Interviewer: The target is the uncharacterized protein MJ1408 from Methanocaldococcus jannaschii: MSREANPFKKMPTILMPDELMAKALRRGEKVANEMRQKELPWLLKARFVEEHKVRTIASVVADNLQKVIDKTPPVRKLPKFYQEMVEVLVGIDDFKKSMGAFKWASELVRKLGNEYARKIRKARTPQQAGKLRKEFVGRVKSILEQIHPEMAFVAVAREKLKDLPTFKDLPTVVIAGYPNVGKSTLLKKLTGADVEINSYPFTTKGINVGYIGEIQMVDTPGLLDRPLYERNDIELQAILALNYLANLILFIIDASEFCGYTIEEQINLLKEIKDLFKAPIVVAINKIDLVDEERVKEIEEKLKEVGIEEILKISADKDIGLDELKERLKKIAIKEFLKDKDAENKELEC

The starting nanobody is: QVQLVESGGGLVQAGGSLRLSCAASGFTLSHYEMAWFRRAPGKEREFVAAINWDSGDTYYADSVKGRFTISRDHAKNTVSLQMNSLRPEDTAVYYCAAEIGTTDDEYLHTSYYHYWGQGTRVTVSA

Computed backbone of the complex, before any changes:
């Protein structure tokens, strides 16, 4: 079993009460028509037809609701990244409550199906059998209407969660920095041609995933490329879920400022990320081919003033410094990944 | 009045191509599975291809993989089957089918689908 797929991808379509009821009634009538062809005395045939109609309707409704439960992973058993995304996008408590409503309704519809089937077997007239079946259908409609808010909630939740990115359980480097500092070029140079685009909440650009051997590299356009204080609380929480993914953050500075942001603006973004993320930060000063050595030294000194110890000087376009960067990223990301695995295992043992 | 109407059938030489269309009227296809089945002379209906209307996820019988493509058009409320590299054994009446909801394995079975078209005939000559 691969754990690499988004765990919510398997959730079935969530039908609304009228859709599910209509489907169940169509299936019940099909079965009823088949049963009417049997050679039985008049009253026995009426009982048989109505009983099978009730059992079919109950099964279609209850099985549909139960399948949603069965195909939805228990949130608390998910990796922390997915747990945080459920909390941010839908709310864990409301999600669990809604699954409970599906279970309650499924079990109740099944119980009523059995109860009414037994009553129908004892009906004294075909009219009484038909009345009992109509009463059963009315009760099922009422139950579905009662959980309609939960069905709608789960439908919305499914749409939000089904497109969450899939990440491998590997040492992971998250790339940050303003637009046009060279993040995408650097990712391509470090990882080669195999960059995959994945969805992520609150960005239409998605995220780019590539690999250096067993190191997972994640570029986050639209996420870590503008001031975090400009984000609303929900957006910020979704961005901070990357804490459960990132073993190392690679922050890219454009030494030339051709990206359109001053070095001061770029360092201010770096400070925000440093304050909010747990992972260590490596800074790459990019585009050093476009500025003199004095400018690079000034940038380096400013980075040291804000507490950055890991600084590399590169040009992605000119292939300068990339081998050293690659080796440094691997070393730190693997170290932090193994440290996180040891901490995670100790939590589970407690 | 809910209705599925197939079109595009005809006579074609082996190796040729044909595009079938299924127009749905009287309902929207949100939340539906749509499928093509076919019935060769003297045989039972068999699964050809399916598409989830909402997601666009597709499924194919092994006998048609790589040759047939199912697609949907939200604006026209239609499902199409592009059939390439046709063979004489593809000769059949092709049926469009629909049912609301999704289940893992049930899309392969004729009994899953409530709505059916009347079929369009495809003949592939040697």
């Amino acid at each position: 079993m691969s754990r690499e797929a988004n765990p919510f991808k398997k959730m079935p379509t969530i039908l609304m009460p009228d859709e599910l009821m209509a489907k169940a009634l169509r299936r019940g009538e099909k079965v009823a028509n088949e049963m009417r062809q049997k050679e039985l005395p008049w009253l026995l045939k009426a009982r048989f037809v109505e009983e099978h109609k009730v059992r079919t309707i109950a099964s279609v409704v209850a099985d549909n609701l139960q399948k949603v439960i069965d195909k939805t992973p228990p949130v608390r058993k998910l990796p922390k990244f997915y747990q945080e995304m459920v909390e941010v996008l839908v709310g864990i408590d409301d999600f669990k409550k809604s699954m409970g409503a599906f279970k309650w309704a499924s079990e109740l519809v099944r119980k009523l199906g059995n109860e009414y089937a037994r009553k129908i077997r004892k009906a004294r007239t075909p009219q009484q059998a038909g009345k009992l079946r109509k009463e059963f259908v009315g009760r099922v409609k009422s139950i579905l209407e009662q959980i309609h808010p939960e069905m709608a909630f789960v439908a919305v939740a499914r749409e939000k969660l089904k497109d969450l990115p899939t990440f491998k359980d590997l040492p992971t480097v998250v790339i940050a920095g303003y637009p046009n500092v060279g993040k995408s070029t650097l990712l391509k140079k470090l990882t080669g041609a195999d960059v995959e685009i994945n969805s992520y909440p609150f960005t239409t650009k998605g995220i780019n995933v590539g690999y250096i051997g067993e190191i997972q590299m994640v570029d986050t356009p639209g996420l870590l490329d503008r001031p975090l204080y400009e984000r609303n609380d929900i957006e910020l929480q979704a961005i901070l879920a990357l804490n459960y993914l990132a073993n190392l953050i690679l922050f890219i500075i454009d030494a030339s400022e051709f990206c359109g942001y001053t070095i001061e603006e770029q360092i201010n973004l770096l400070k925000e990320i440093k304050d909010l993320f747990k992972a260590p930060i490596v800074v790459a000063i990019n585009k050093i081919d476009l500025v003199d050595e004095e400018r690079v030294k000034e940038i380096e000194e400013k980075l040291k003033e804000v507490g950055i110890e890991e600084i590399l000087k590169i040009s992605a376009d000119k292939d300068i410094g990339l081998d050293e960067l690659k080796e440094r990223l691997k070393k730190i990301a693997i170290k932090e990944f193994l440290k996180d695995k040891d901490a995670e295992n100790k939590e589970l043992e407690c | 009045q809910v209705q599925l109407v197939e079109s595009g059938g005809g006579l074609v030489q082996a190796g040729g191509s044909l595009r079938l269309s299924c127009a749905a009227s009287g309902f929207t296809l949100s939340h539906y599975e749509m499928a093509w089945f076919r019935r060769a002379p003297g045989k039972e209906r068999e699964f050809v291809a399916a598409i989830n209307w909402d997601s666009g996820d597709t499924y194919y019988a092994d006998s048609v993989k790589g040759r047939f493509t199912i697609s949907r058009d939200h604006a026209k409320n239609t499902v199409s089957l592009q059939m390439n590299s046709l063979r004489p054994e593809d000769t059949a009446v092709y049926y469009c089918a629909a049912e609301i909801g999704t289940t893992d394995d049930e899309y392969l079975h004729t009994s899953y689908y409530h709505y059916w078209g009347q079929g369009t005939r495809v003949t592939v000559s040697a």

Designer: Every structure and outcome here is a computed view of the interface, not a laboratory measurement.

Interviewer: What does the binder mutation E to V at position 106, in CDR3, do?

Designer: It brings a large predicted loss. E106 has no steady target contact, yet with valine the binder cannot be placed reliably. The contacts don't explain this.

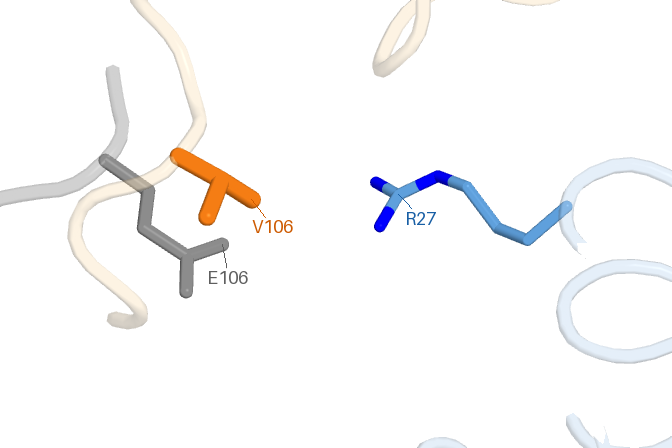
E to V at position 106 is shown near target R27, with the old side chain gray, the new one orange and the target blue. Only one of the repeated predictions is pictured each time, with dashes for its possible hydrogen bonds; the discussion ignores those that don't recur across predictions.

Interviewer: And H to N at position 31, in CDR1?

Designer: The predicted effect is strongly negative. H31 rests against target T13 and hydrogen-bonds to target E19. Asparagine gives no dependable pose, perhaps because it is too short to serve both.

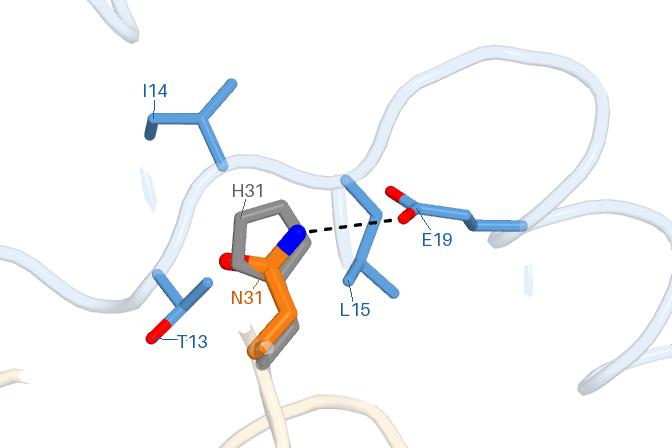
H to N at position 31 appears with target T13, I14, L15 and E19.

Interviewer: What about E to S at position 99, in CDR3?

Designer: Another large predicted loss. E99 lies against K23 on a target helix and forms salt bridges with its R26 and R27. Serine lacks both reach and charge, which probably explains why the docking becomes uncertain.

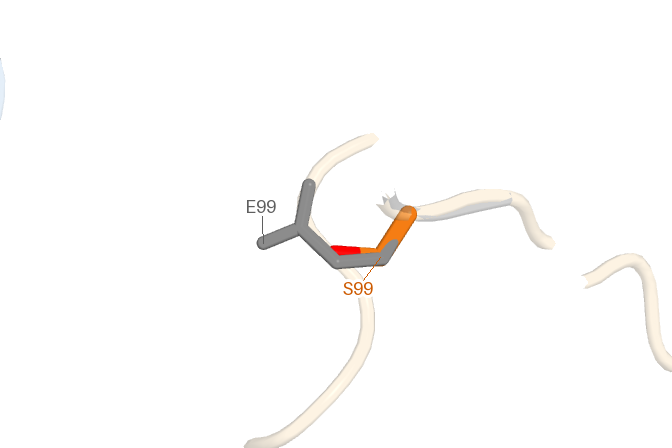
E to S at position 99 is shown with the old binder laid onto the new pose.

Interviewer: Y to K at position 115, also in CDR3?

Designer: The predicted effect is sharply negative. Y115 leans on target R26, while the lysine variant has no trustworthy placement. Trading an aromatic ring for a positive charge plausibly suits that arginine poorly.

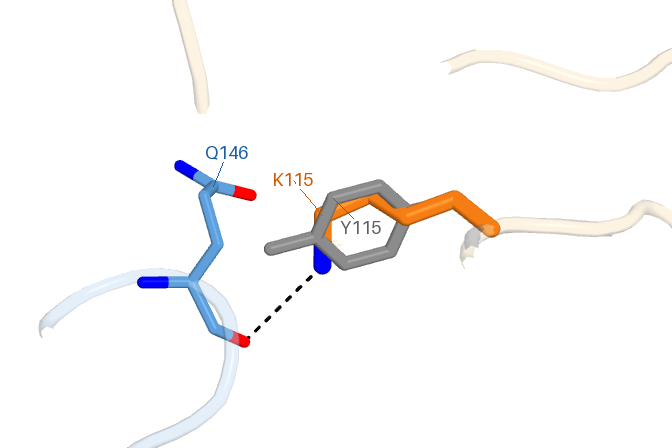
Y to K at position 115 appears near target Q146, with the old binder overlaid on the new pose.

Interviewer: How does D to Y at position 105, in the same loop, fare?

Designer: It gives a large predicted loss, so the starting design remains the reference. The complex becomes uncertain, although D105 has no consistent target partner to explain why.

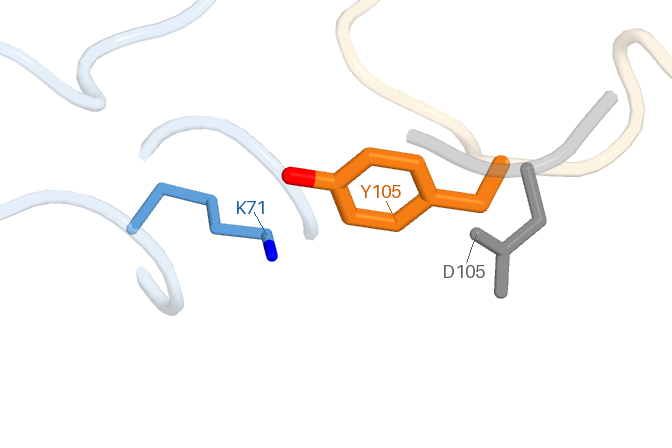
D to Y at position 105 is drawn with target K71.

Interviewer: What happens with H to R at position 31?

Designer: A predicted gain, and this becomes the reference. R31 keeps the contact with target T13, hydrogen-bonds to the backbone of I14 and forms a salt bridge with E19. Length and positive charge seem to suit this acidic spot.

Elsewhere, binder D54 gains a hydrogen bond to target T13 and a salt bridge with R158, though it nears the like-charged E159. Binder T103 and Y115 lose their packing against target K67 and R26, respectively.

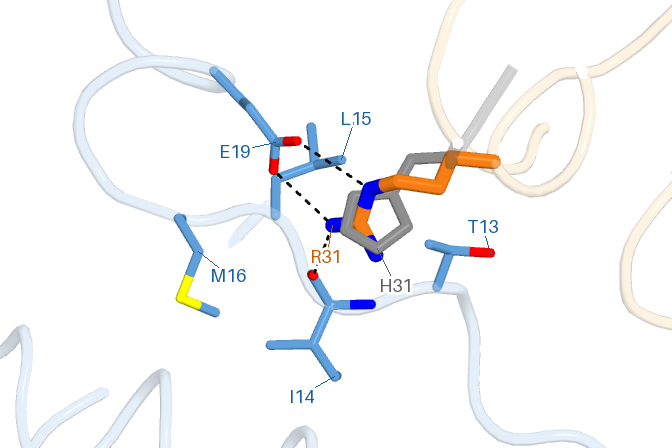
H to R at position 31 appears with target T13 through M16 and E19.

Interviewer: And Y to W at position 112, in CDR3?

Designer: The predicted effect is about neutral, so the reference keeps tyrosine. Either residue hydrogen-bonds to target R27 through its backbone, which may make the ring's identity less important. Binder D104 gains a salt bridge with target K67, while binder S111 loses a hydrogen bond to target K30.

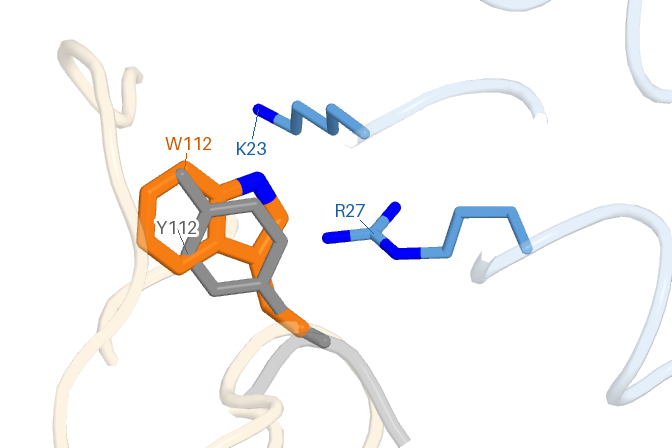
Y to W at position 112 is drawn with target K23 and R27.

Interviewer: What about H to Q at position 114, nearby?

Designer: That is a large predicted loss. Glutamine still lies against target R26, as histidine does, so the cause may be a rearranged loop. Binder I100 loses its backbone hydrogen bond to target K23, and binder T102 gives up target P12 and the T13 backbone while bonding to K23.

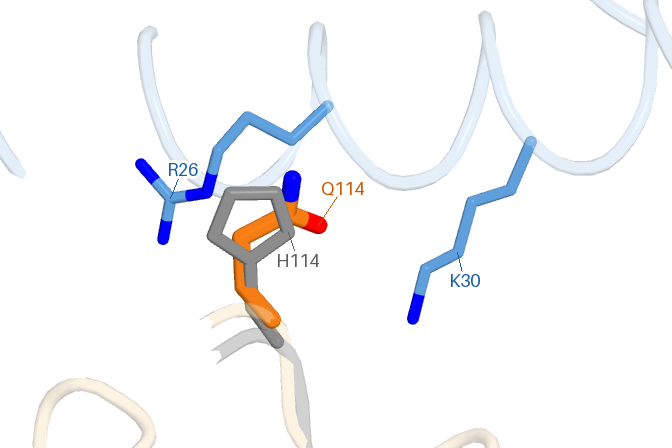
H to Q at position 114 appears with target R26 and K30.

Interviewer: T to W at position 102, in CDR3?

Designer: The predicted effect is positive, and W102 joins R31 in the reference. Threonine touches target P12 and hydrogen-bonds to T13 and K67. Tryptophan spreads across target K10 and P12, while its backbone bonds to T13. The broad ring probably suits the nonpolar surface of proline and the lysine stem in this target loop.

Binder D105 also gains salt bridges with target K67 and K71, and binder E106 with K67, although the bridge from binder D54 to target K162 goes.

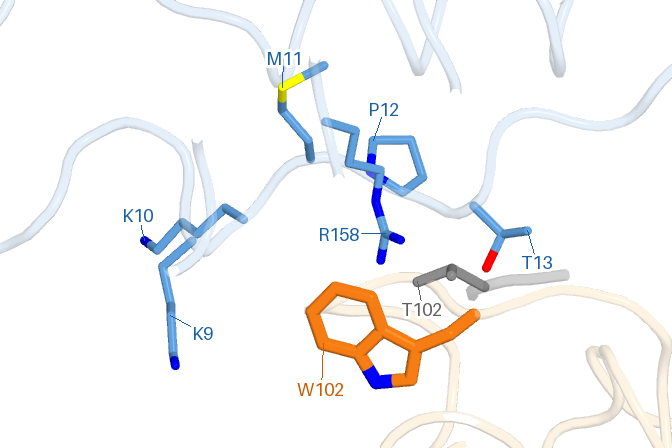
T to W at position 102 is shown with target K9 through T13 and R158.

Interviewer: What does R to S at position 31 do?

Designer: It causes a large predicted loss. Arginine's links to target I14 and E19 give way to a binder with no reliable placement. As with asparagine, a short neutral side chain seems insufficient.

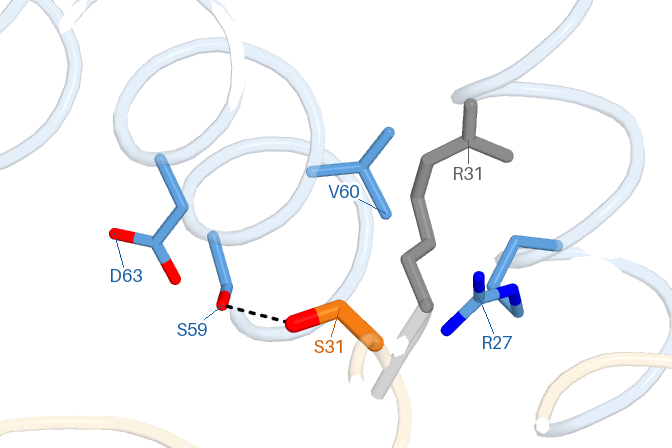
R to S at position 31 appears with target R27, S59, V60 and D63, the old binder overlaid on the new pose.

Interviewer: This round pairs W to E at position 102 with D to Q at position 104. What follows?

Designer: A strongly negative predicted effect. E102 bonds to target K67 and K71 but abandons tryptophan's contacts with K10, P12 and T13. D104 lies against target K10 and forms a salt bridge with K71, whereas Q104 only grazes K67. Binder D105 and E106 lose their salt bridges too. Neither mutation can be blamed alone.

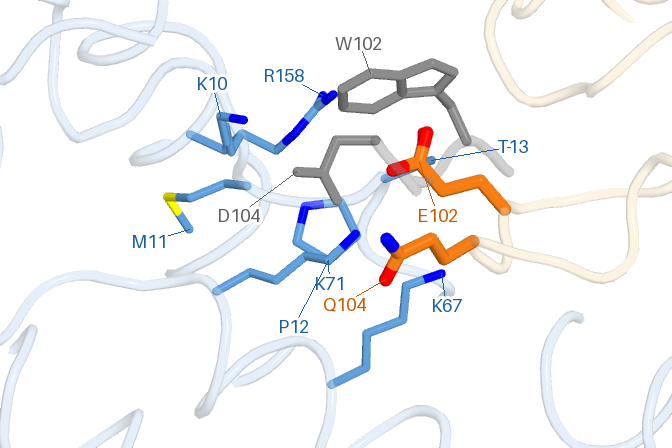
W to E at position 102 and D to Q at position 104 appear with target K10 through T13, K67, K71 and R158.

Interviewer: And D to P at position 104 with H to D at position 114?

Designer: Together they yield a predicted gain, and both enter the reference. P104 gives up the salt bridge with target K71 but nestles against K10, K71 and now P12. D114 extends histidine's contact with target R26 to R27 and forms salt bridges with both, which neutral glutamine cannot do. Charge pairing and a stiffer loop may each help, but this round doesn't separate them.

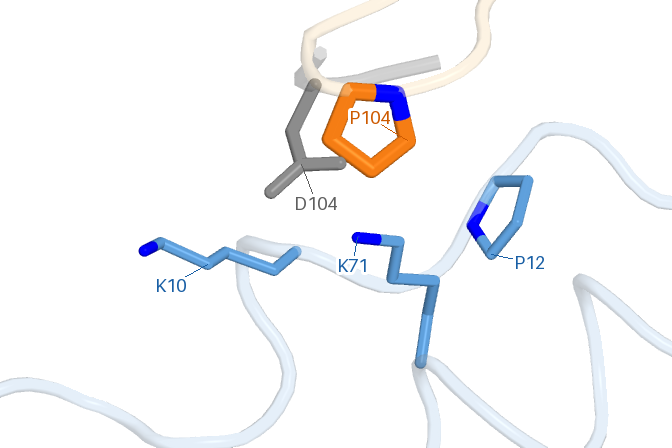
D to P at position 104 is drawn with target K10, P12 and K71.

Interviewer: How about G to W at position 101, in CDR3?

Designer: The predicted loss is large. Glycine just brushes target T13 and L15, and tryptophan leaves no convincing pose. There may be no room for a ring, or the loop may need glycine's flexibility.

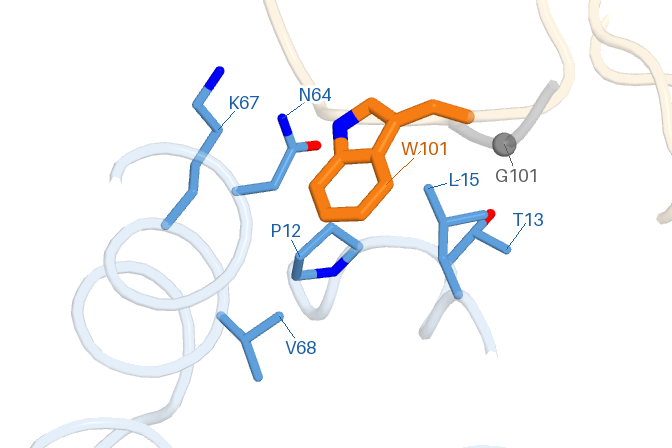
G to W at position 101 appears with target P12, T13, L15, N64, K67 and V68.

Interviewer: And I to D at position 100, beside it?

Designer: The predicted effect is heavily negative. Isoleucine sits against target L15 and E19, while aspartate only skims L15 and K23. Binder R31 also loses its hydrogen bond to target I14. An acid likely fits poorly beside a leucine and a glutamate.

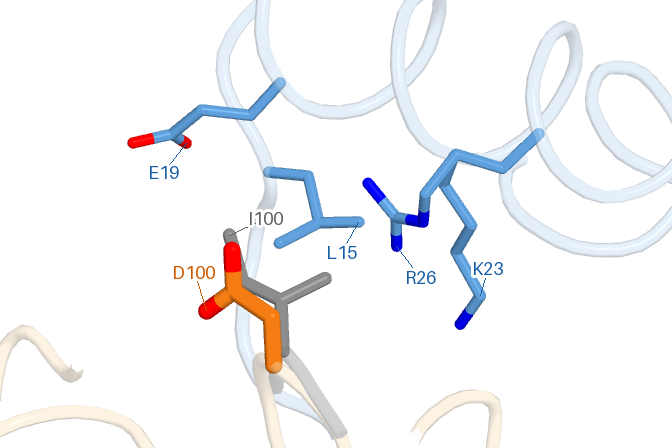
I to D at position 100 is shown with target L15, E19, K23 and R26.

Interviewer: Which design ranks highest overall?

Designer: The one carrying R31, W102, P104 and D114, a large predicted gain over the start with a confidently modelled interface: QVQLVESGGGLVQAGGSLRLSCAASGFTLSRYEMAWFRRAPGKEREFVAAINWDSGDTYYADSVKGRFTISRDHAKNTVSLQMNSLRPEDTAVYYCAAEIGWTPDEYLHTSYYDYWGQGTRVTVSA

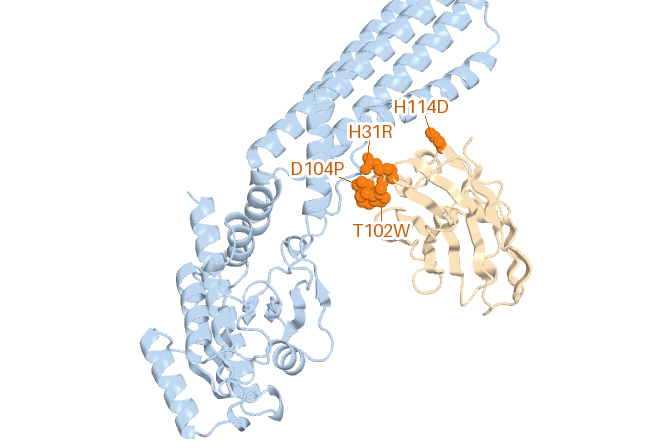
The final complex shows the target in pale blue, the binder in pale orange and side chains that differ from the start as orange spheres.

Interviewer: So what does this target want from a binder?

Designer: The predictions favor acidic side chains facing its basic helices: binder E99 and D114 at target R26 and R27, and binder D105 and E106 at target K71 and K67. Target E19 instead prefers a long, positive partner, binder R31.

They also favor nonpolar contact, with binder I100 against target L15, W102 and P104 around target P12, and the Y115 ring against target R26. They argue against short neutral residues at binder positions 31 and 99, an acid at 100, bulk at 101, glutamine at 114, lysine at 115, and hydrophobic replacements for the acids at 105 and 106.